# Variants of a nanobody designed against a PIN domain-containing protein

Target, a PIN domain-containing protein: MRLLLDTHIALWWLGDSPELADEIKDLIDTEPAVYLSAATPWEITVKQSVGKLAGPDDLAERVRDCQLTSLAITAGHGVKAGRLPPLHRDPFDRVLVAQAQTEGLTIVTRDKWIPQYDVPVMHA

Starting nanobody (VHH), numbered sequentially along the chain: QLQLVESGGGLVQAGGSLRLSCTASGSVYRMGWFRQGPGKEREFVAYIRVDTGSTYYADSVKGRFTISRDNAKNTLYLQMNSLKSEDTAVYYCAAKLLGSGKFAVWGKGTRVTVSS

A model of the two together, with the target as the first chain:
């Protein structure tokens, strides 16, 4: 299975948060193809800069360096993200949807809007 | 620095059994077994949560393999029963520390060969 984590899932997994079910943690730990979008460290740094996310100053680097497979954002991803139906307005989540559609990935998320797109979703 | 030392590999006939051991030199958060068959990518086999003792298995080994741990000896075991030729691989012990991401510490591996 080829997984793409949204930002909250990645943070909960890295920190072993009780917010994330053990079954999902075990799956992320053991699947060979688990991706982290470049959108995630970007979202972390934006949210910390505006006071919406607590954590160490190097949290984005810790997430970048946690041995998930990096997934760069391409111009093609950008175009696709901008043209998605206006079901969800969060630009970070729209990039994740576009990347998952383009790259054939399953998004691991708790978000109620992402599953409304034509994209495979694993509900956390 | 954390070190993992595996033992117990060998040649065994199909349908047979083998037990692998892995001793850790320090504290670990999760321990497990991965394997790499000839010409294949490394794949997950089983792991154990050190704090709770909860176990997790790959579907391909569920019901045949049992992971366990002796906390006093800081030693992980993998009991492999009903072995198949597909189980032929180098078996790696691996460990995860809290906050380190995926498994970051690896043993050198122990070879298991299952003959038909």
């Amino acid at each position: 299975m080829r997984l793409l984590l949204d930002t909250h899932i990645a943070l909960w997994w890295l920190g072993d948060s009780p917010e994330l079910a053990d079954e999902i943690k075990d799956l992320i730990d053991t699947e060979p193809a688990v991706y982290l979008s470049a959108a995630t460290p970007w979202e972390i740094t934006v949210k910390q800069s505006v006071g919406k996310l607590a954590g160490p100053d190097d949290l984005a680097e810790r997430v970048r360096d946690c041995q998930l497979t990096s997934l760069a954002i391409t111009a093609g991803h950008g175009v696709k993200a901008g043209r998605l139906p206006p079901l969800h307005r969060d630009p970070f989540d729209r990039v994740l949807v576009a990347q998952a559609q383009t790259e054939g990935l399953t998004i691991v998320t708790r978000d109620k809007w992402i599953p409304q797109y034509d994209v495979p979703v694993m509900h956390a | 620095q954390l070190q993992l030392v595996e033992s117990g590999g060998g040649l065994v006939q199909a349908g047979g059994s083998l037990r692998l051991s892995c001793t850790a030199s320090g504290s670990v958060y999760r321990m497990g077994w991965f394997r790499q068959g000839p010409g294949k990518e490394r794949e997950f086999v089983a792991y154990i949560r050190v704090d709770t003792g909860s176990t997790y298995y790959a579907d391909s080994v569920k019901g045949r393999f049992t992971i366990s741990r002796d906390n006093a000896k800081n030693t992980l075991y993998l009991q492999m029963n009903s072995l198949k030729s597909e189980d032929t691989a180098v078996y790696y012990c691996a460990a995860k520390l809290l906050g380190s991401g995926k498994f970051a510490v690896w043993g050198k591996g122990t070879r298991v060969t299952v003959s038909s």

All structures and binding effects described here were predicted by computation, and none was measured.

1. The first candidate combined the binder replacements Arg30Tyr, Tyr47Lys and Gly101Asn, and was predicted to destabilize the complex relative to the starting design, which served as the reference. In that design, Arg30 formed a salt bridge with target Asp16, and Tyr47 hydrogen-bonded to target Asp26 while lying against Asp26, Asp29 and Thr30. Gly101 only grazed the target. The candidate could not be placed reliably, so the loss was not traceable to one replacement.

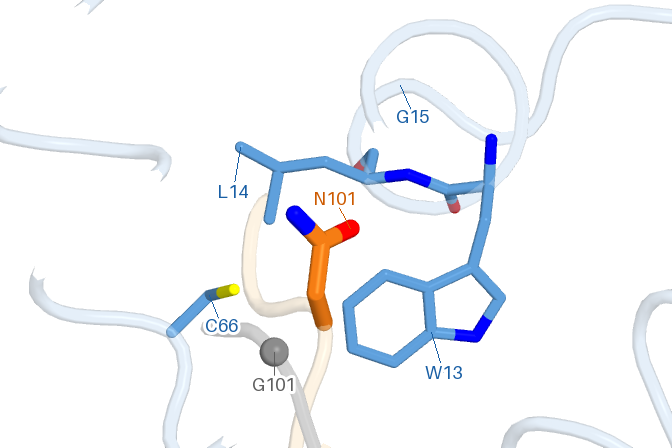
Gly101Asn, overlaid on the reference pose near target Trp13, Leu14, Gly15 and Cys66, with the old residue in gray, the new in orange and the target's residues in blue. Only one of the repeated predictions is pictured each time, with dashes for its possible hydrogen bonds; some don't hold up in repeat predictions, and the text doesn't count them.

2. Tyr29Ser, Gly99Phe and Ala104Ser together left the predicted stability about the same. Ser29 lost the hydrogen bond and packing that tyrosine had made with target Asp16, whereas Phe99 settled against target Leu14 and Gly15. Position 104 remained at the edge of target Gln67. The gain and loss may have offset each other, and the reference was kept.

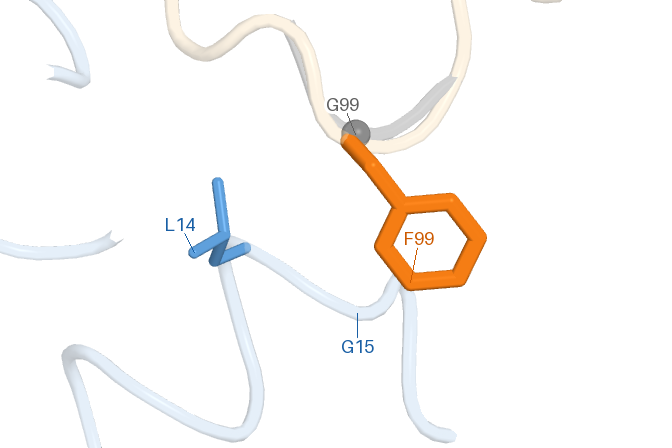
Gly99Phe beside target Leu14 and Gly15.

3. The single replacement Gly101Tyr was predicted to destabilize the complex and was dropped. The glycine had lightly touched target Trp13, Leu14, Asp29 and Cys66, and with tyrosine no dependable binding arrangement emerged. This suggested either little room for a ring or a loop conformation that relied on the backbone freedom of glycine.

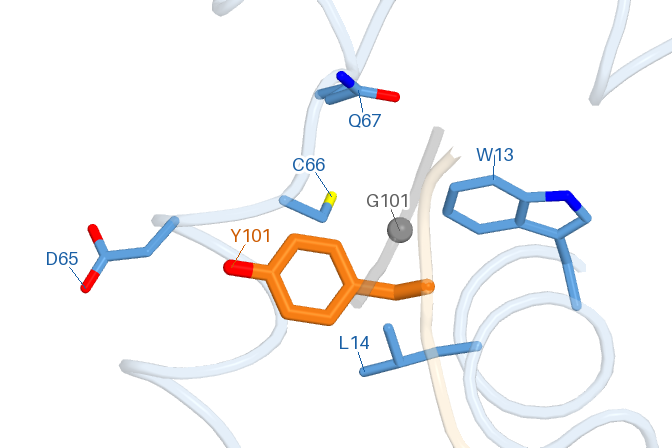
Gly101Tyr with target Trp13, Leu14, Asp65, Cys66 and Gln67.

4. A candidate carrying Tyr29Gln, Arg30Pro and Arg49Tyr was predicted to destabilize the complex and was set aside. It removed both binder side chains that engaged target Asp16, along with the arginine that bridged target Asp22 and Asp26. Its position on the target was uncertain. Losing two positive charges opposite an acidic surface was a plausible cause, although proline could also have distorted the backbone.

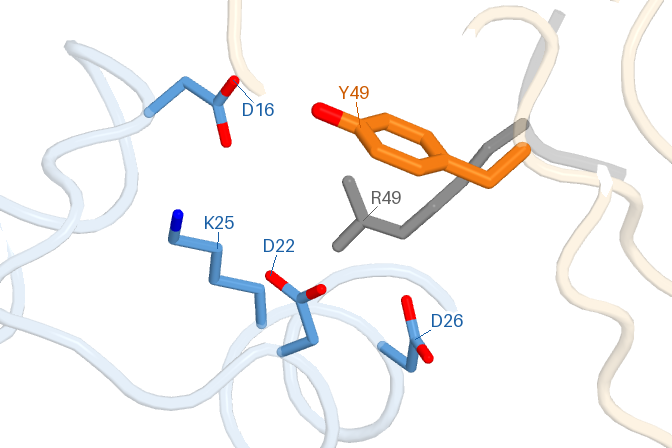
Arg49Tyr, overlaid on the reference pose, with target Asp16, Asp22, Lys25 and Asp26.

5. For Phe103Tyr alone, the prediction was a destabilized complex, and phenylalanine was retained. It had made only marginal contact with target Asp29 and Gln67, yet adding a hydroxyl left the binder without a well-defined placement. Those light contacts did not explain the result.

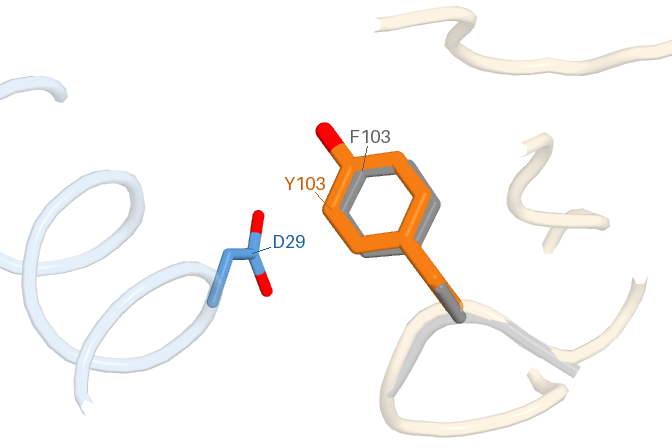
Phe103Tyr near target Asp29.

6. Arg49Lys was predicted to stabilize the complex. Lysine preserved the salt bridges to target Asp22 and Asp26 but gave up the arginine's packing against Asp22, while binder Tyr47 gained a hydrogen bond to target Asp29. The slimmer cation may have let neighboring residues settle while still pairing with the acids. This candidate became the reference.

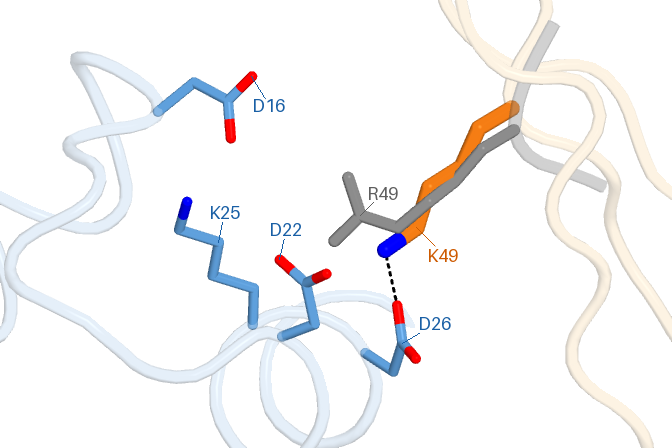
Arg49Lys among target Asp16, Asp22, Lys25 and Asp26.

7. Tyr47Glu was predicted to destabilize the complex strongly and was not kept. The tyrosine had hydrogen-bonded to target Asp26 and Asp29 and rested against both and Thr30. No reliable structure of the complex was obtained with glutamate, whose negative charge would probably have been repelled by the two aspartates.

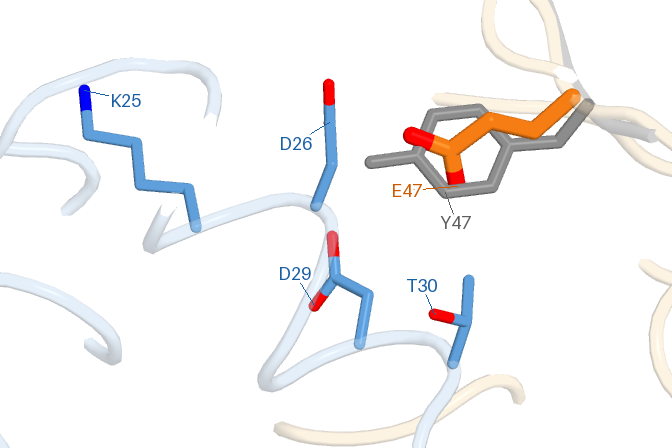
Tyr47Glu with target Lys25, Asp26, Asp29 and Thr30.

8. Introduced together, Tyr29Leu, Arg30Lys and Tyr47Ala were predicted to stabilize the complex greatly, and all three entered the reference. Leu29 still lay against target Asp16, without the hydrogen bond, and Ala47 made no persistent contact. Whereas Arg30 had paired with target Asp16, Lys30 bridged Asp26 and Asp29, the acids previously covered by Tyr47. Binder Lys49 moved the opposite way, from target Asp22 and Asp26 to Asp16. Binder Leu98 also gained packing on target Gly15, and binder Lys102 lost a hydrogen bond to the backbone of target Ile28 but gained a backbone hydrogen bond with Gln67. Removing the ring may have opened the acidic pair to Lys30, though no replacement was tested separately.

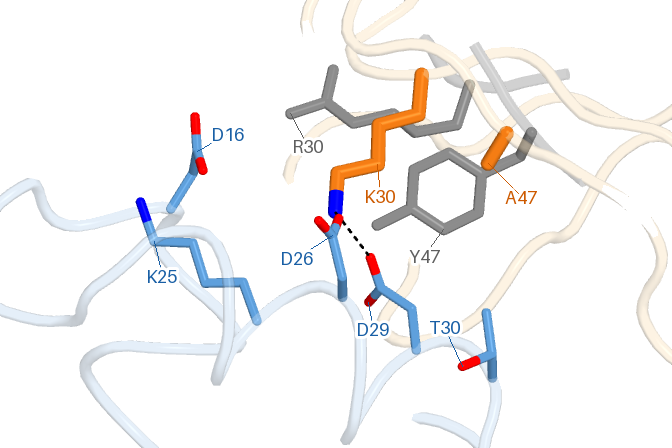
Tyr47Ala and Arg30Lys with target Asp16, Lys25, Asp26, Asp29 and Thr30.

9. With Leu29Arg, Gly99Glu and Lys102Leu, a large destabilization was predicted, and the reference stood. Lys102 had packed against target Trp13, Asp29, Val34 and Gln67, hydrogen-bonded to the backbone of Glu31, and made backbone hydrogen bonds with Cys66 and Gln67. A leucine side chain cannot donate a hydrogen bond, which made this replacement a likely contributor. However, the candidate's placement was unresolved, and the other two could not be excluded.

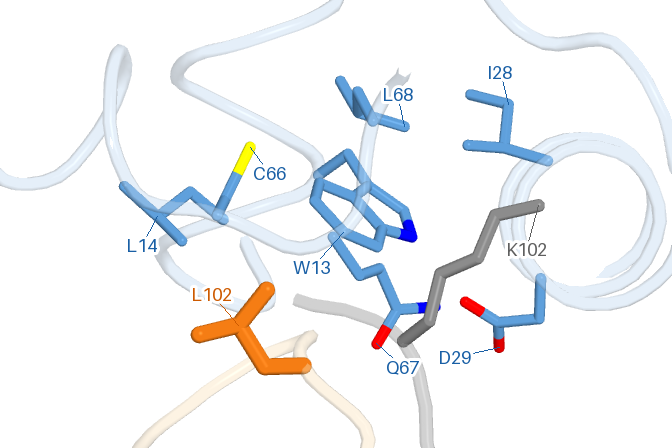
Lys102Leu with target residues including Trp13, Ile28, Asp29, Cys66 and Gln67.

10. The combination of Lys30Arg, Ala47Tyr and Gly99Phe was predicted to destabilize the complex markedly and was discarded. Tyr47 again covered target Asp26, Asp29 and Thr30, Arg30 bridged target Asp16 and Asp29 rather than Asp26 and Asp29, and binder Lys49 shifted from target Asp16 to Asp22. Phe99 added packing on target Leu14 and Gly15 and a main-chain hydrogen bond with Leu14. The added contacts apparently mattered less than the arrangement of charge pairs.

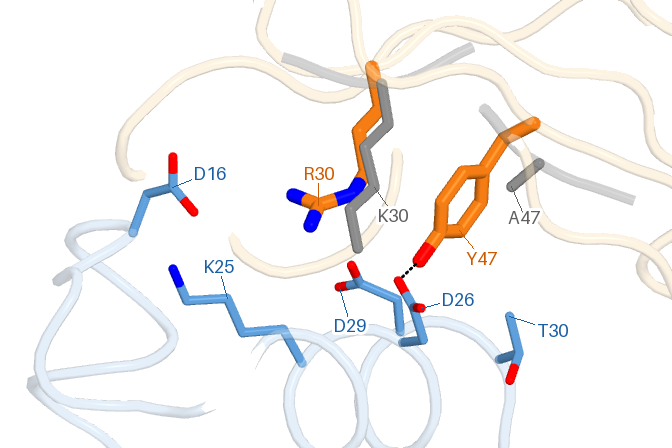
Lys30Arg and Ala47Tyr with target Asp16, Lys25, Asp26, Asp29 and Thr30.

11. Phe103Tyr, tested on the current reference, was again predicted to destabilize the complex and was not adopted. The residue kept its backbone hydrogen bond to target Gln67, but binder Tyr56 lost its packing against target Thr30. The hydroxyl brought no new contact and may have shifted how the binder sat.

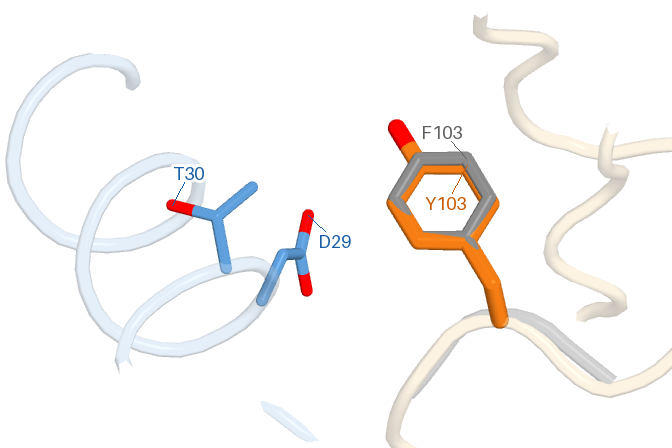
Phe103Tyr near target Asp29 and Thr30.

12. Lys30Ile, Leu98Pro and Gly99Ser were jointly predicted to destabilize the complex severely, and none was carried forward. Isoleucine could not replace the salt bridges from Lys30 to target Asp26 and Asp29, and proline may have reshaped the loop where Leu98 had met target Gly15. Both explanations remained inferences, since the candidate had no trustworthy bound model.

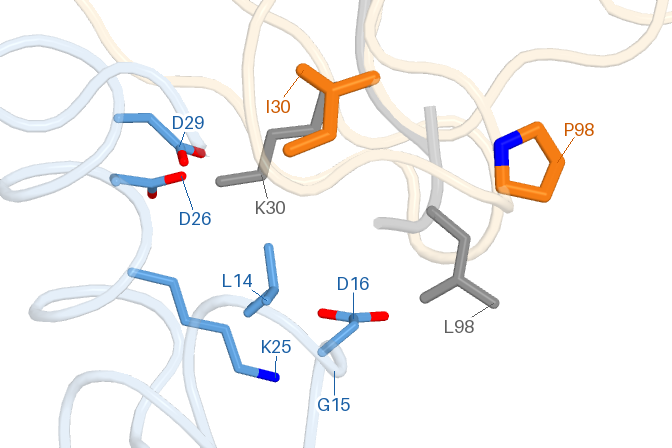
Lys30Ile and Leu98Pro, overlaid on the reference pose, with target residues including Gly15, Asp26 and Asp29.

13. The next candidate, with Leu29Ile, Tyr56Met and Gly101Glu, was predicted to destabilize the complex strongly and was rejected. In the reference, Leu29 rested on target Asp16 and Tyr56 on target Asp26 and Thr30; the new contacts could not be established. Glutamate at 101 would have brought bulk and negative charge near target Trp13 and Asp29, a possible cause consistent with candidate 3.

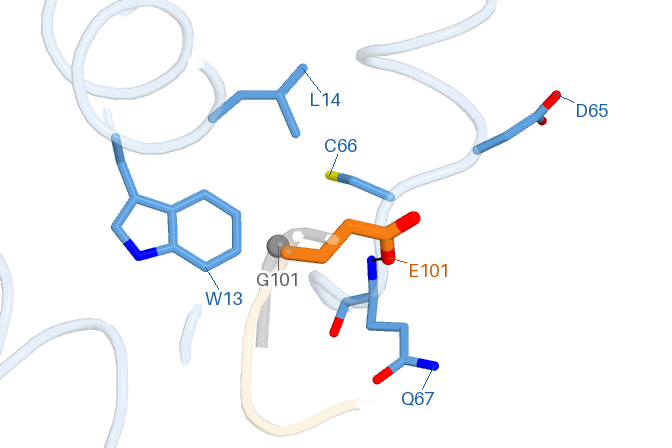
Gly101Glu with target Trp13, Leu14, Asp65, Cys66 and Gln67.

14. Leu29Ile, Leu98Tyr and Gly101Leu gave a large predicted destabilization, leaving the reference unchanged. The replaced leucines had contacted target Asp16 and Gly15, respectively, and no clear binding mode was found for the candidate. If position 101 was responsible, a hydrophobic side chain was no remedy there, despite the nearby target Trp13 and Leu14.

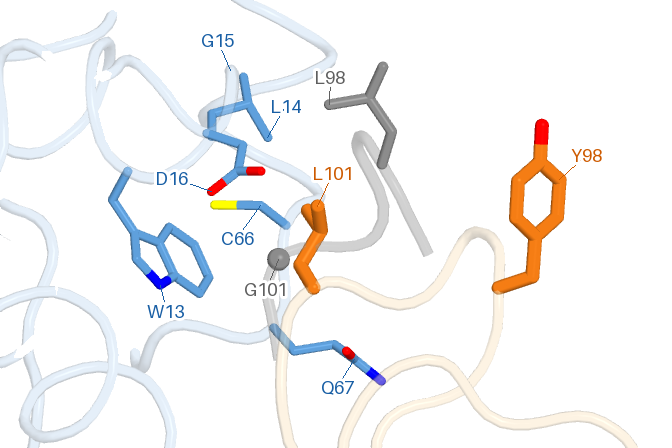
Gly101Leu and Leu98Tyr with target residues including Trp13, Leu14, Gly15 and Asp16.

15. Lys49Arg, Asp51Ser and Tyr56Phe were together predicted to stabilize the complex, and this candidate became the reference. Arg49 kept the salt bridge to target Asp16 and added one to Asp22, although it remained near the like-charged target Lys25. Phe56 packed against target Asp26 and Thr30 as tyrosine had. Position 51 made no lasting contact before or after, but removing its charge may have eased repulsion from the acidic target. The contrast with candidate 6 could have reflected the altered partners of position 49, or benefits from the accompanying replacements.

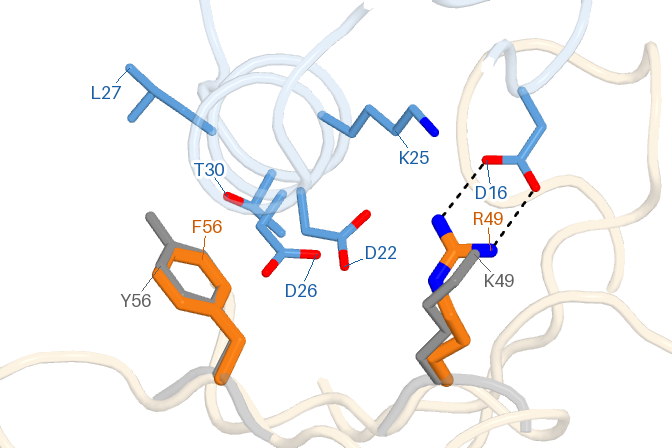
Tyr56Phe and Lys49Arg with target Asp16, Asp22, Lys25, Asp26, Leu27 and Thr30.

16. When Gly99Phe, Gly101Met and Ala104Ser were combined, the complex was predicted to be greatly destabilized, and the reference was retained. All three original residues had only brushed the target, and the candidate could not be positioned with confidence. Gly99Phe and Ala104Ser had appeared in the roughly neutral candidate 2, so suspicion fell on Met101, although the background differed.

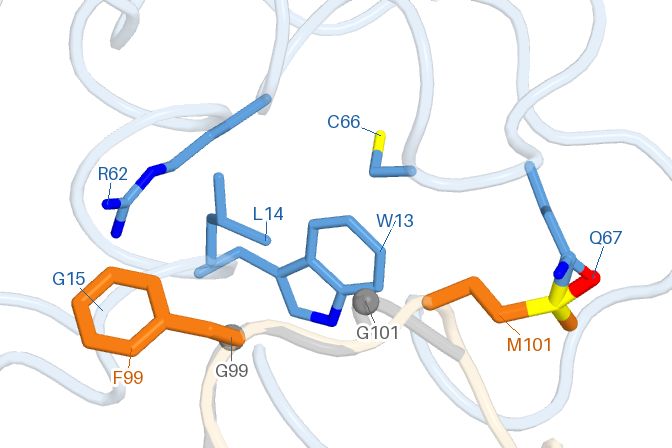
Gly101Met and Gly99Phe with target Trp13, Leu14, Gly15, Arg62, Cys66 and Gln67.

17. Lys30Arg, Phe56Tyr and Lys102Arg were predicted to destabilize the complex substantially and were not kept. Arg30 still bridged target Asp26 and Asp29, and Tyr56 preserved the ring's packing. Arg102 retained the lysine's hydrogen bonds and added one to the backbone of target Ile28, but exchanged packing on target Asp29 and Val34 for Leu68. These modest changes did not account for so large an effect, though the bulkier guanidinium groups may have fitted less well.

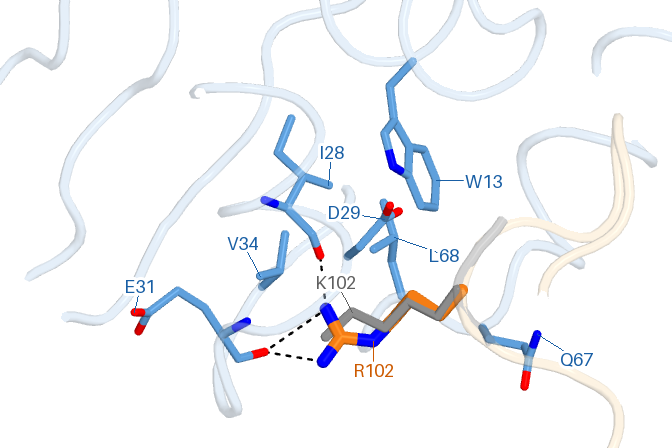
Lys102Arg with target Trp13, Ile28, Asp29, Glu31, Val34, Gln67 and Leu68.

18. For Lys30Arg, Phe56Tyr and Gly99Phe, strong destabilization of the complex was predicted. Positions 30 and 56 kept their partners, Phe99 engaged target Leu14 and Gly15, and binder Arg49 gained a salt bridge to target Asp26, so the contacts offered no explanation. Lys30Arg was shared with candidates 10 and 17, which suggested a preference for lysine without isolating it. The reference stayed as it was.

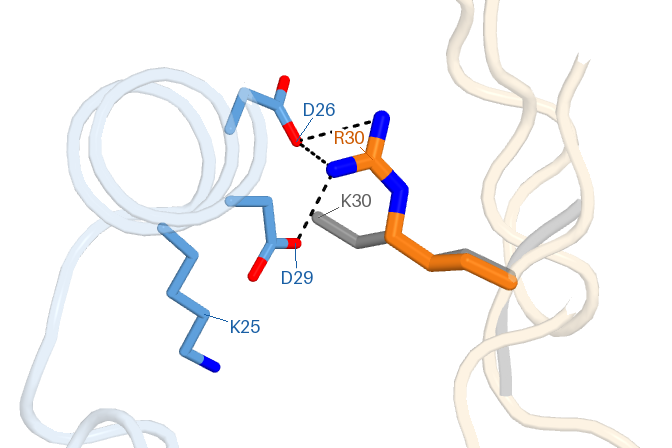
Lys30Arg with target Lys25, Asp26 and Asp29.

The best design overall was candidate 15, which differed from the start by Tyr29Leu, Arg30Lys, Tyr47Ala, Asp51Ser and Tyr56Phe, position 49 having returned to arginine. It was predicted to form a far more stable complex than the starting design, and its interface was modelled with confidence.

Final sequence: QLQLVESGGGLVQAGGSLRLSCTASGSVLKMGWFRQGPGKEREFVAAIRVSTGSTFYADSVKGRFTISRDNAKNTLYLQMNSLKSEDTAVYYCAAKLLGSGKFAVWGKGTRVTVSS

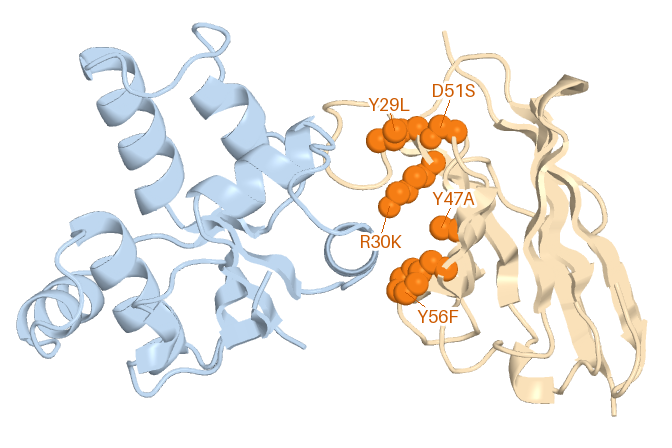
The whole final complex, with the target in pale blue, the binder in pale orange and the side chains that differ from the start as orange spheres.

Overall, the predictions favored a binder that met the target's acidic helix and Asp16 loop with well-placed positive charges. Binder Lys30 paired with target Asp26 and Asp29, binder Lys96 with Asp29, and binder Arg49 with Asp16 and Asp22. Either cation served at 49, depending on the background. Binder Lys102 lay against target Trp13, Asp29, Val34 and Gln67 and hydrogen-bonded to the target backbone, while binder Ser100 and Phe103 added backbone hydrogen bonds to target Gln67. Nonpolar binder side chains completed the interface: Phe44 and Phe56 on the target helix around Thr30, and Leu29 and Leu98 on target Asp16 and Gly15.

The predictions also favored a small alanine at 47 when accompanied by Lys30 and Leu29, glycine at 101, and phenylalanine over tyrosine at 103. They disfavored an acid at 47 and every candidate with a side chain at 101. On the less direct evidence of combined replacements, they also disfavored removing the interface cations or exchanging Lys30 or Lys102 for arginine. Added contacts, such as those of Phe99, were not enough to make a candidate more stable in prediction.